Tuning a minibinder against a bacterial COQ10 START domain protein

The target is a bacterial protein annotated as Coenzyme Q-binding protein COQ10 START domain-containing protein.

Target sequence: MVKTAMYSTFAIFCLSSTLCFAAVSDFGSNGLKDLDGQQIQRLVNGEIVFSFTKLTKQEHSGLIEAAVIFNQPPEQTWNLLHRAEDQVKYLKEIKEAKVISRNFLRDTIEFKAKFAFMTFICRVNLTFDKEGLNFCWRLDTKHDGDCLELSGFWRFYPYGQGKTLARYGFAVSLKYIPIFVEDMFKKSMIARSLASVKKYVDSAGKETLSDWVATD

Starting binder sequence: SVDEVAFSLTDEQLDKALYIMIMMWKQNGGSKDVIDPAKRFIFSLKNMSSEEVDEALDEKLEELEEAEQ

Predicted complex (target, then binder):
């Protein structure tokens, strides 16, 4: 009797604790934690600033962190970015994005990405905290796909009038790419992707790949 | 370093460089012996003009594709 009820409660708690592993980092009340004055000046100047000091070690799936200021308020930034299938509009490597399931707290999205003349199909589970202006994603390991690691987060903070200070984290590892190749190019590829995200958000979603790729 | 070169490439050059690194890996049987030659090739692109980078990438790709014959 008590034993059965305790097991049921424990299982629910364990699932909730597992989901909390995807919890988004806290960057202080204004989002500027661990950024120095020069980094903040670069952000104000429109640069994307990478925070690599905690990356390290032997973990090839290490999280790459970045900061960026978007020229949209936090609610608009959220509306533009939280629907992951919209990435096909502004990330050139994302060729398809299929909504597998959706509810107000969680999405499962299957991506088809192409780069280096190869195709990668991976599923992610996204978890949303709209009140906290953050969301994260993790690889859906129940589906056999082409990713070994695919996780990350966005966290948004009000910045001045009409702007958003955003903190971003991303960890990716792919089955068919040697680790030394990933290590060579991962930072530059993420930087290019974030530059495209900034163009998309700053334009309120009005500028997309069709405006950029059509020029070559 | 290698990061600096990777940041300097165009999107098309980056795709070719990635593909070249994968081909070098496969043709070397997945051996760690390929890592230093691969890094040296990427580093050799430093200070080249964009046109010189294009030529170097195309030449390397042709070399690797012929070796598969």
């Amino acid at each position: 009797m008590v034993k059965t009820a305790m097991y049921s409660t424990f299982a629910i708690f364990c699932l909730s604790s597992t989901l909390c592993f995807a919890a988004v980092s806290d960057f202080g009340s204004n989002g500027l934690k661990d950024l120095d004055g020069q980094q903040i000046q670069r952000l104000v100047n429109g640069e994307i600033v990478f925070s690599f000091t905690k990356l390290t070690k032997q973990e090839h799936s290490g999280l790459i962190e970045a900061a960026v200021i978007f020229n949209q308020p936090p609610e608009q930034t959220w509306n533009l970015l939280h629907r992951a299938e919209d990435q096909v509009k502004y990330l050139k490597e994302i060729k398809e994005a299929k909504v597998i399931s959706r509810n107000f707290l969680r999405d499962t999205i299957e991506f088809k990405a192409k780069f280096a003349f190869m195709t990668f199909i991976c599923r992610v589970n996204l978890t949303f905290d709209k009140e906290g202006l953050n969301f994260c994603w993790r690889l859906d390991t129940k589906h056999d796909g082409d990713c070994l690691e695919l996780s990350g987060f966005w966290r948004f903070y009000p910045y001045g009038q009409g702007k958003t200070l955003a903190r971003y984290g991303f960890a990716v590892s792919l089955k068919y790419i040697p680790i030394f190749v990933e290590d060579m190019f991962k930072k530059s590829m993420i930087a290019r992707s974030l530059a495209s995200v900034k163009k998309y958000v700053d334009s309120a979603g009005k500028e997309t790949l069709s405006d950029w790729v059509a020029t070559d | 370093s290698v990061d600096e070169v990777a940041f300097s490439l165009t999107d098309e050059q980056l795709d070719k460089a990635l593909y070249i690194m994968i081909m070098m890996w496969k043709q070397n049987g997945g051996s760690k012996d390929v890592i230093d030659p691969a890094k040296r090739f990427i580093f050799s692109l430093k200070n080249m003009s964009s046109e010189e980078v294009d030529e170097a990438l195309d030449e390397k790709l042709e070399e690797l594709e012929e070796a598969e014959q």

All structures and outcomes here are computational predictions, and none has been confirmed by experiment.

The first round changes Leu14 to Met in the binder's second helix, and predicted binding stays about the same. Leu14 rests against the target's Phe185 and Arg192, while Met keeps Phe185 and trades Arg192 for Met189. One medium-sized hydrophobic side chain seems to serve as well as the other. The starting design remains the parent, the best design so far, on which each round builds.

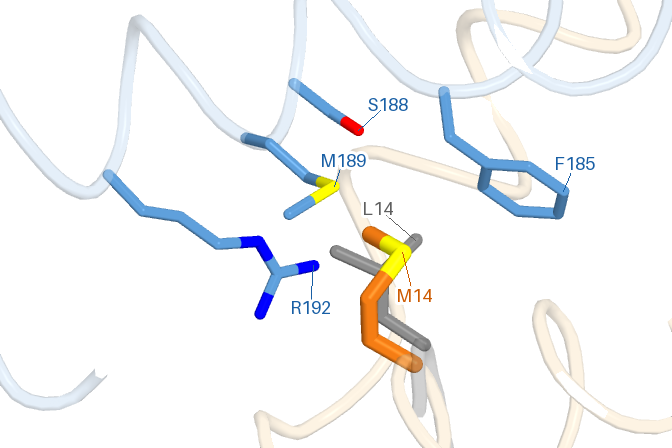
Leu14 to Met, with the old side chain in gray, the new one in orange and the target's Phe185, Ser188, Met189 and Arg192 in blue. In every panel, a dashed line is a polar contact in that particular model; a bond that most other predictions lack is treated as absent in the text.

Round two combines Ala6 to Glu, Ile35 to Thr and Ile42 to Trp, and is predicted to bind far worse. In the parent, Ala6 in the first helix and Ile42 in the third touch the target's Phe185, and Ile35 touches its Phe180. The variant cannot be placed reliably on the target, so its contacts are unknown. Charge, polarity or bulk could each upset these nonpolar contacts, but no single substitution can be blamed.

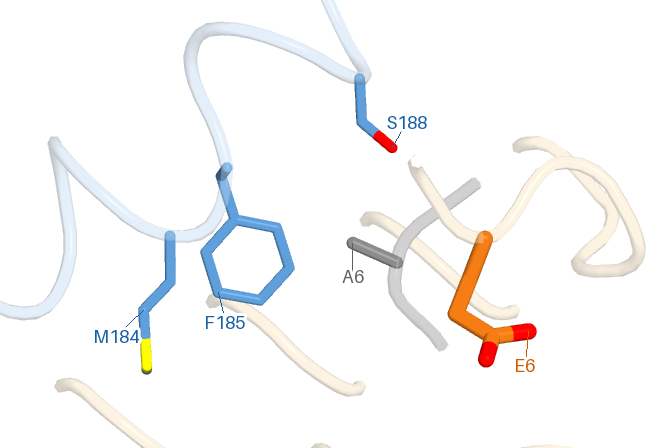
Ala6 to Glu, beside the target's Met184, Phe185 and Ser188.

Asp15 to Glu, in round three, leaves predicted binding essentially unchanged. Both acids hydrogen-bond to the backbone of the target's Ala116, and the longer Glu also leans against that residue. The binder's Asp11 gains a salt bridge to the target's Lys92, but these additions bring no clear benefit, and the parent stays.

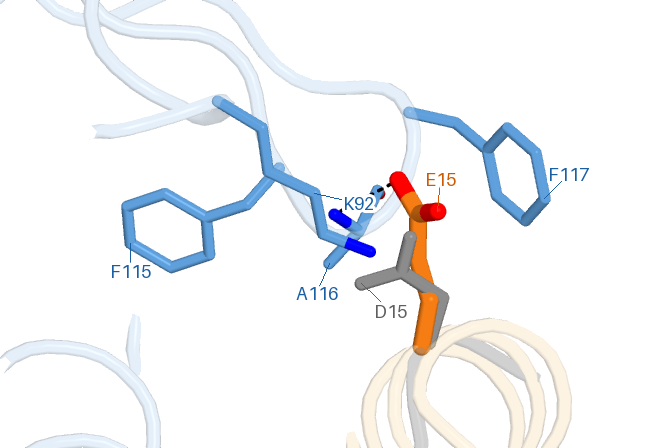
Asp15 to Glu, near the target's Lys92, Phe115, Ala116 and Phe117.

Round four makes Phe7 to Asn, Asp15 to Leu and Ala17 to Met, and the result is predicted to bind much worse. Phe7, in the first helix, lies across the target's Lys187, Ser188 and Ala191, whereas Asn offers just a hydrogen bond to Ser188. Leu15 cannot make the side-chain hydrogen bond to Ala116, and Met17 meets the target's Phe185 as Ala did. Losing the aromatic ring is a plausible cause, though it is not tested alone.

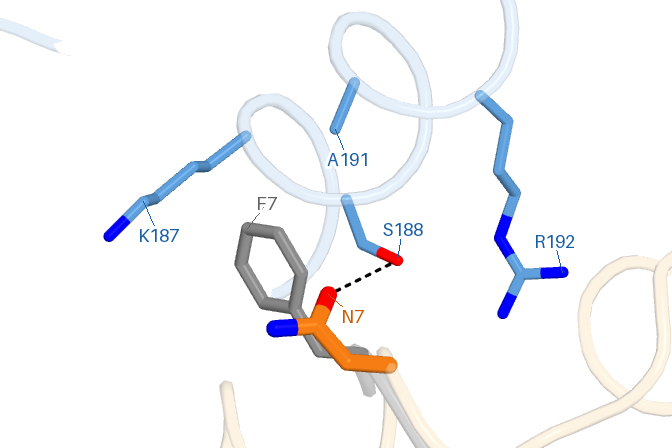
Phe7 to Asn, with the target's Lys187, Ser188, Ala191 and Arg192.

With Met23 to Leu in round five, the binder is predicted to bind about as well as the parent. Neither side chain at this second-helix position makes a lasting contact with the target, which probably explains the indifference.

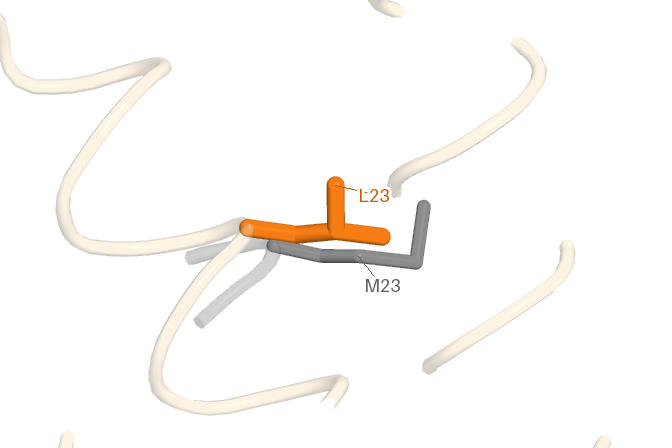
Met23 to Leu, with no target residue close enough to be drawn.

Round six tries Leu14 to Phe, which is predicted to bind worse. The ring keeps the target's Phe185 and Arg192 and adds Met189, but the binder's Asp15 loses its hydrogen bond to Ala116 and its Leu18 loses Met189. Since flexible Met is tolerated here, the rigid, bulkier ring may be displacing its neighbors.

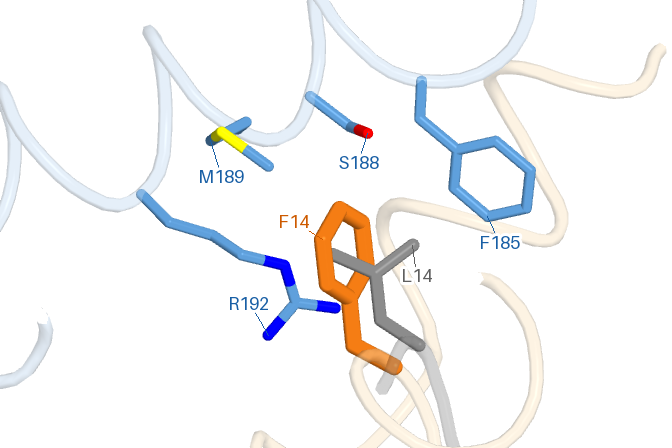
Leu14 to Phe, among the target's Phe185, Ser188, Met189 and Arg192.

Ile35 to Phe, in round seven, is also predicted to bind worse. Both side chains touch the target's Phe180, and the binder's Asp11 even gains the salt bridge to Lys92. The contacts do not explain the decline.

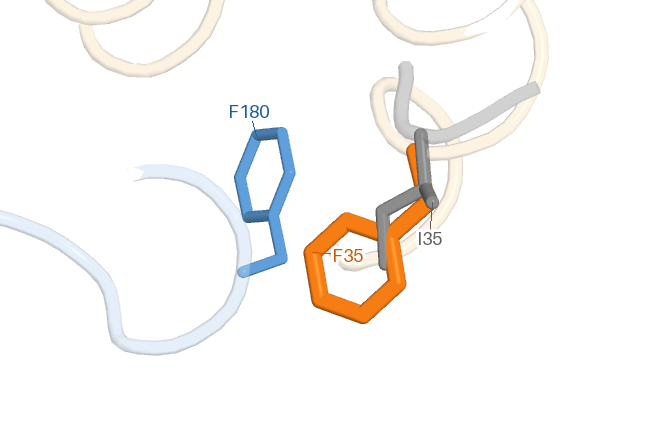
Ile35 to Phe, next to the target's Phe180.

Round eight changes Tyr19 to Glu in the second helix, with no appreciable effect on predicted binding. Glu still lies against the target's Phe117, so an aromatic partner seems unnecessary there. The binder's Asp15 meanwhile exchanges its hydrogen bond to Ala116 for a salt bridge to the target's Lys92.

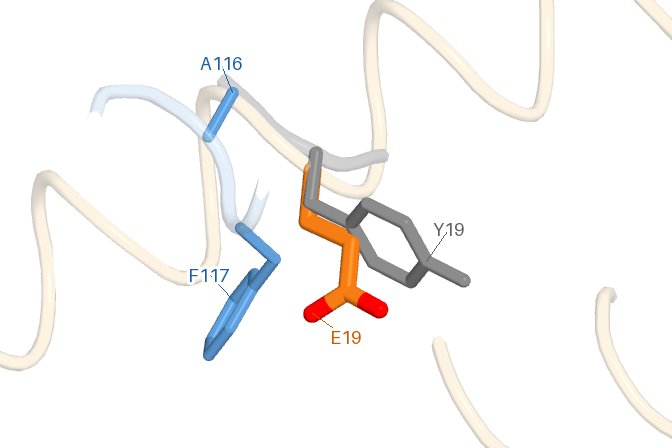
Tyr19 to Glu, beside the target's Ala116 and Phe117.

Round nine brings together Ala6 to Leu, Asp15 to Glu and Ala38 to Ser, and this design is predicted to bind better. Leu6 keeps the contact with the target's Phe185 and the backbone hydrogen bond to Arg192, and also reaches Met184. Glu15 behaves as in round three, and Ser38, in the third helix, touches the target's Phe180 as Ala did. Elsewhere, the binder's Phe7 picks up the target's Phe50 and Asp11 bridges to Lys92, while Ile42 leaves Phe185.

Because Glu15 alone changes little, the extra hydrophobic reach of Leu6 is an attractive explanation, but the credit belongs to the set. All three substitutions are carried into the new parent.

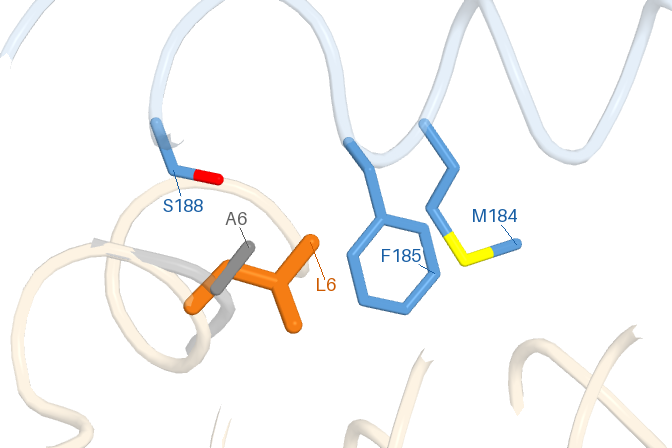
Ala6 to Leu, with the target's Met184, Phe185 and Ser188.

In round ten, Leu6 to Arg, Asp11 to Ser and Glu15 to Arg give a design predicted to bind far worse. Arg6 hydrogen-bonds to the backbone of the target's Met184 but loses Phe185. Ser11, in the second helix, gives up the salt bridges to the target's Lys92 and Arg192 and hydrogen-bonds to its Asp216 instead. Arg15 puts a positive charge near Lys92, and the binder's Phe7 loses most of its partners. Together, the substitutions probably make the binder too positive for this basic patch.

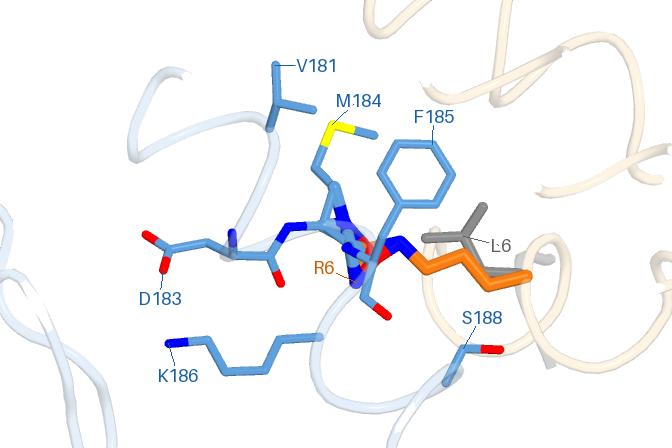
Leu6 to Arg, near the target's Val181, Asp183, Met184, Phe185, Lys186 and Ser188.

Round eleven tests Glu15 to Ser, and predicted binding holds steady. The short Ser loses the hydrogen bond to the target's Ala116 and only grazes the loop around it, while the binder's Lys16 now meets the target's Phe117. That hydrogen bond therefore looks dispensable. The parent keeps Glu15.

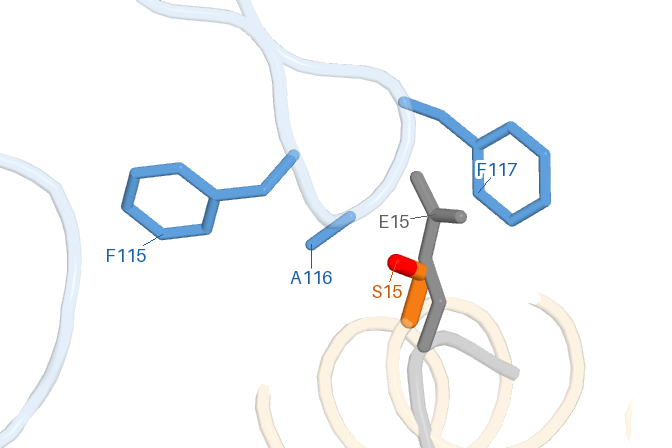
Glu15 to Ser, beside the target's Phe115, Ala116 and Phe117.

Val2 to Met, Ala17 to Gln and Tyr19 to Phe make up round twelve, which is predicted to bind much worse. Val2, in the first helix, touches the target's Met184, and Met fails to hold that contact. Gln17 still meets the target's Phe185, and Phe19 meets Ala116 and Phe117 as Tyr did. A larger, polar Gln may sit poorly against Phe185, but these modest contact changes do not clearly account for so large a drop.

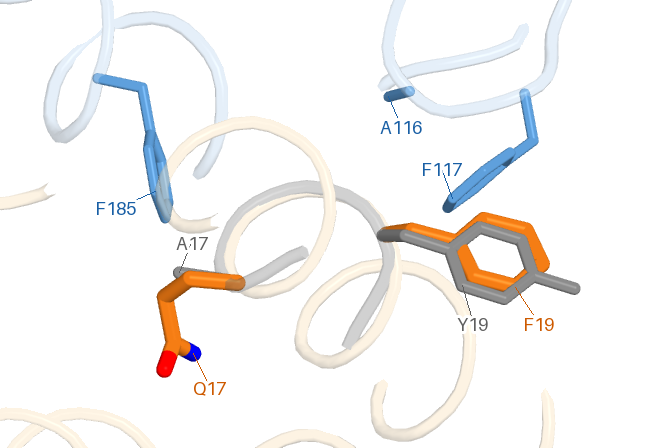
Tyr19 to Phe and Ala17 to Gln, with the target's Ala116, Phe117 and Phe185.

Round thirteen changes Leu18 to Phe in the second helix, and the binder is predicted to bind better. Leu18 already touches the target's Phe115, Ala116, Phe185 and Met189. Phe keeps them all and extends to Met118, Ile177 and Val181, while the binder's Ile22 trades Met118 for Val181. The ring appears to fill a hydrophobic pocket that Leu only partly occupies, in contrast to the same substitution at position 14. This design becomes the parent.

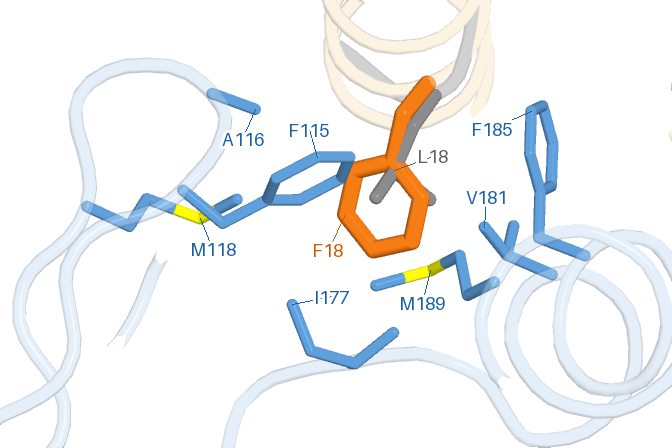
Leu18 to Phe, among the target's Phe115, Ala116, Met118, Ile177, Val181, Phe185 and Met189.

Met21 to Val, in round fourteen, makes no real difference to predicted binding. Met21, in the second helix, lies against the target's Val181, Met184 and Phe185. Val swaps Met184 for Phe180, which the binder's Ser38 no longer touches. The hydrophobic contact seems to be redistributed without gain, and Met stays.

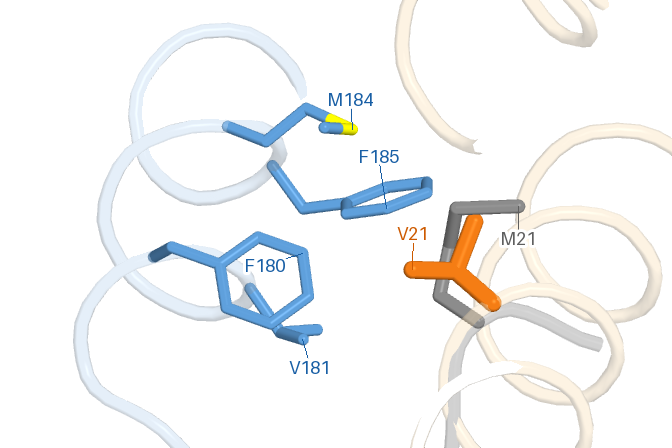
Met21 to Val, with the target's Phe180, Val181, Met184 and Phe185.

Round fifteen changes Ser8 to Gln in the first helix, and the variant is predicted to bind about the same. Ser has no consistent partner on the target and Gln merely brushes its Arg192, so the position probably contributes little.

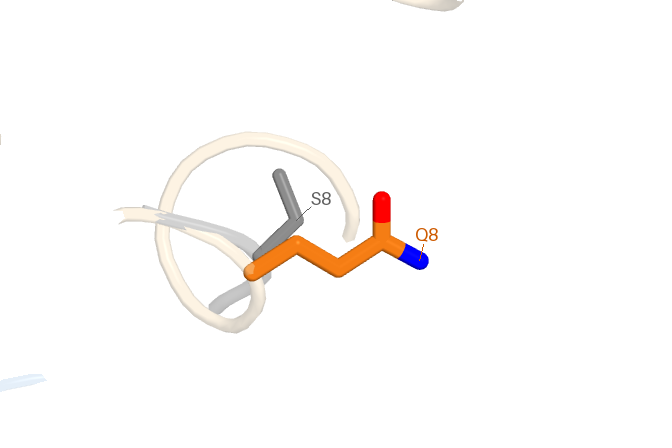
Ser8 to Gln, with no target residue near enough to be drawn.

Round sixteen joins Met21 to Val, Ile35 to Ala and Asn47 to Asp, and predicted binding again matches the parent's. Val21 behaves as before, Ala35 still touches the target's Phe180, and loop position 47 stays out of contact. The binder's Lys39 gains the target's Met184 as Val2 loses it. In this combination, position 35 tolerates a smaller side chain, whereas the larger Phe fares worse in round seven.

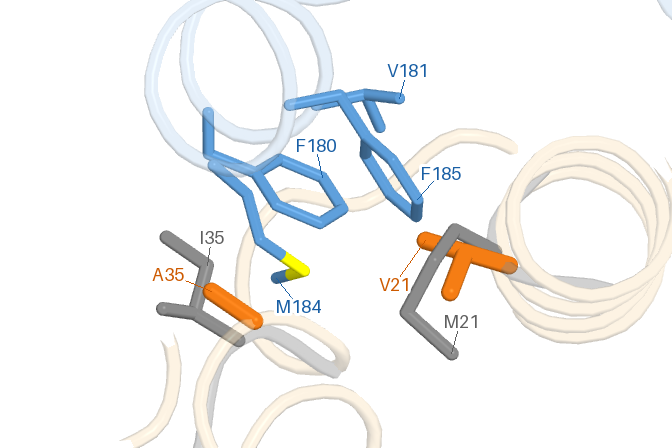
Met21 to Val and Ile35 to Ala, near the target's Phe180, Val181, Met184 and Phe185.

The best design overall comes from round thirteen and carries Ala6 to Leu, Asp15 to Glu, Leu18 to Phe and Ala38 to Ser. It is predicted to bind far better than the starting design, with a confidently modelled interface.

Final binder sequence: SVDEVLFSLTDEQLEKAFYIMIMMWKQNGGSKDVIDPSKRFIFSLKNMSSEEVDEALDEKLEELEEAEQ

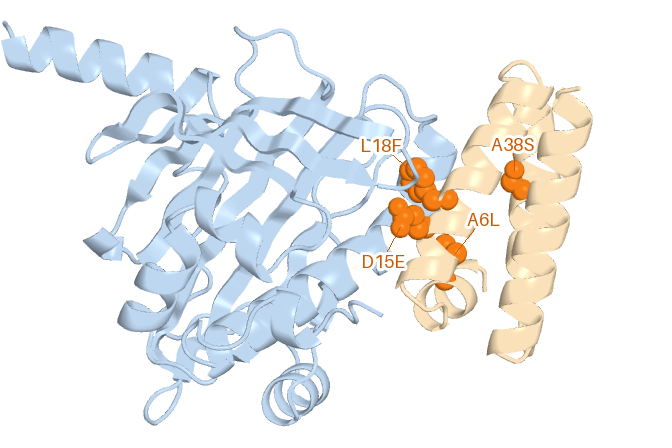
The whole final complex, with the target in pale blue, the binder in pale orange and the side chains that differ from the start as orange spheres.

The predictions favor a binder that covers the target's hydrophobic helical surface, from Phe180 to Met189, and fills the pocket between it and Phe115, Ala116 and Met118. Phe at binder position 18 is the best-supported choice. Around it, the favored design has medium-sized hydrophobic residues at 6, 14, 21 and 22, Ala17 against the target's Phe185, and Phe7 across its Lys187, Ser188 and Ala191. The binder's Trp25, Val34, Ile35 and Ser38 gather around the target's Phe180.

On the polar side, the favored design pairs Asp3 with the target's Lys187 and Asp11 with its Lys92 and Arg192, and the backbone at binder positions 6 and 9 hydrogen-bonds to Arg192. These contacts are not tested singly. Binder positions 8, 15, 19, 21 and 23 each accept a substitution with little predicted change.

The predictions disfavor Phe at binder positions 14 and 35. Less certainly, because the evidence comes from combined substitutions, they also disfavor charge at 6, loss of the ring at 7, larger side chains at 17, and removing acids or adding positive charge near the target's Lys92 and Arg192.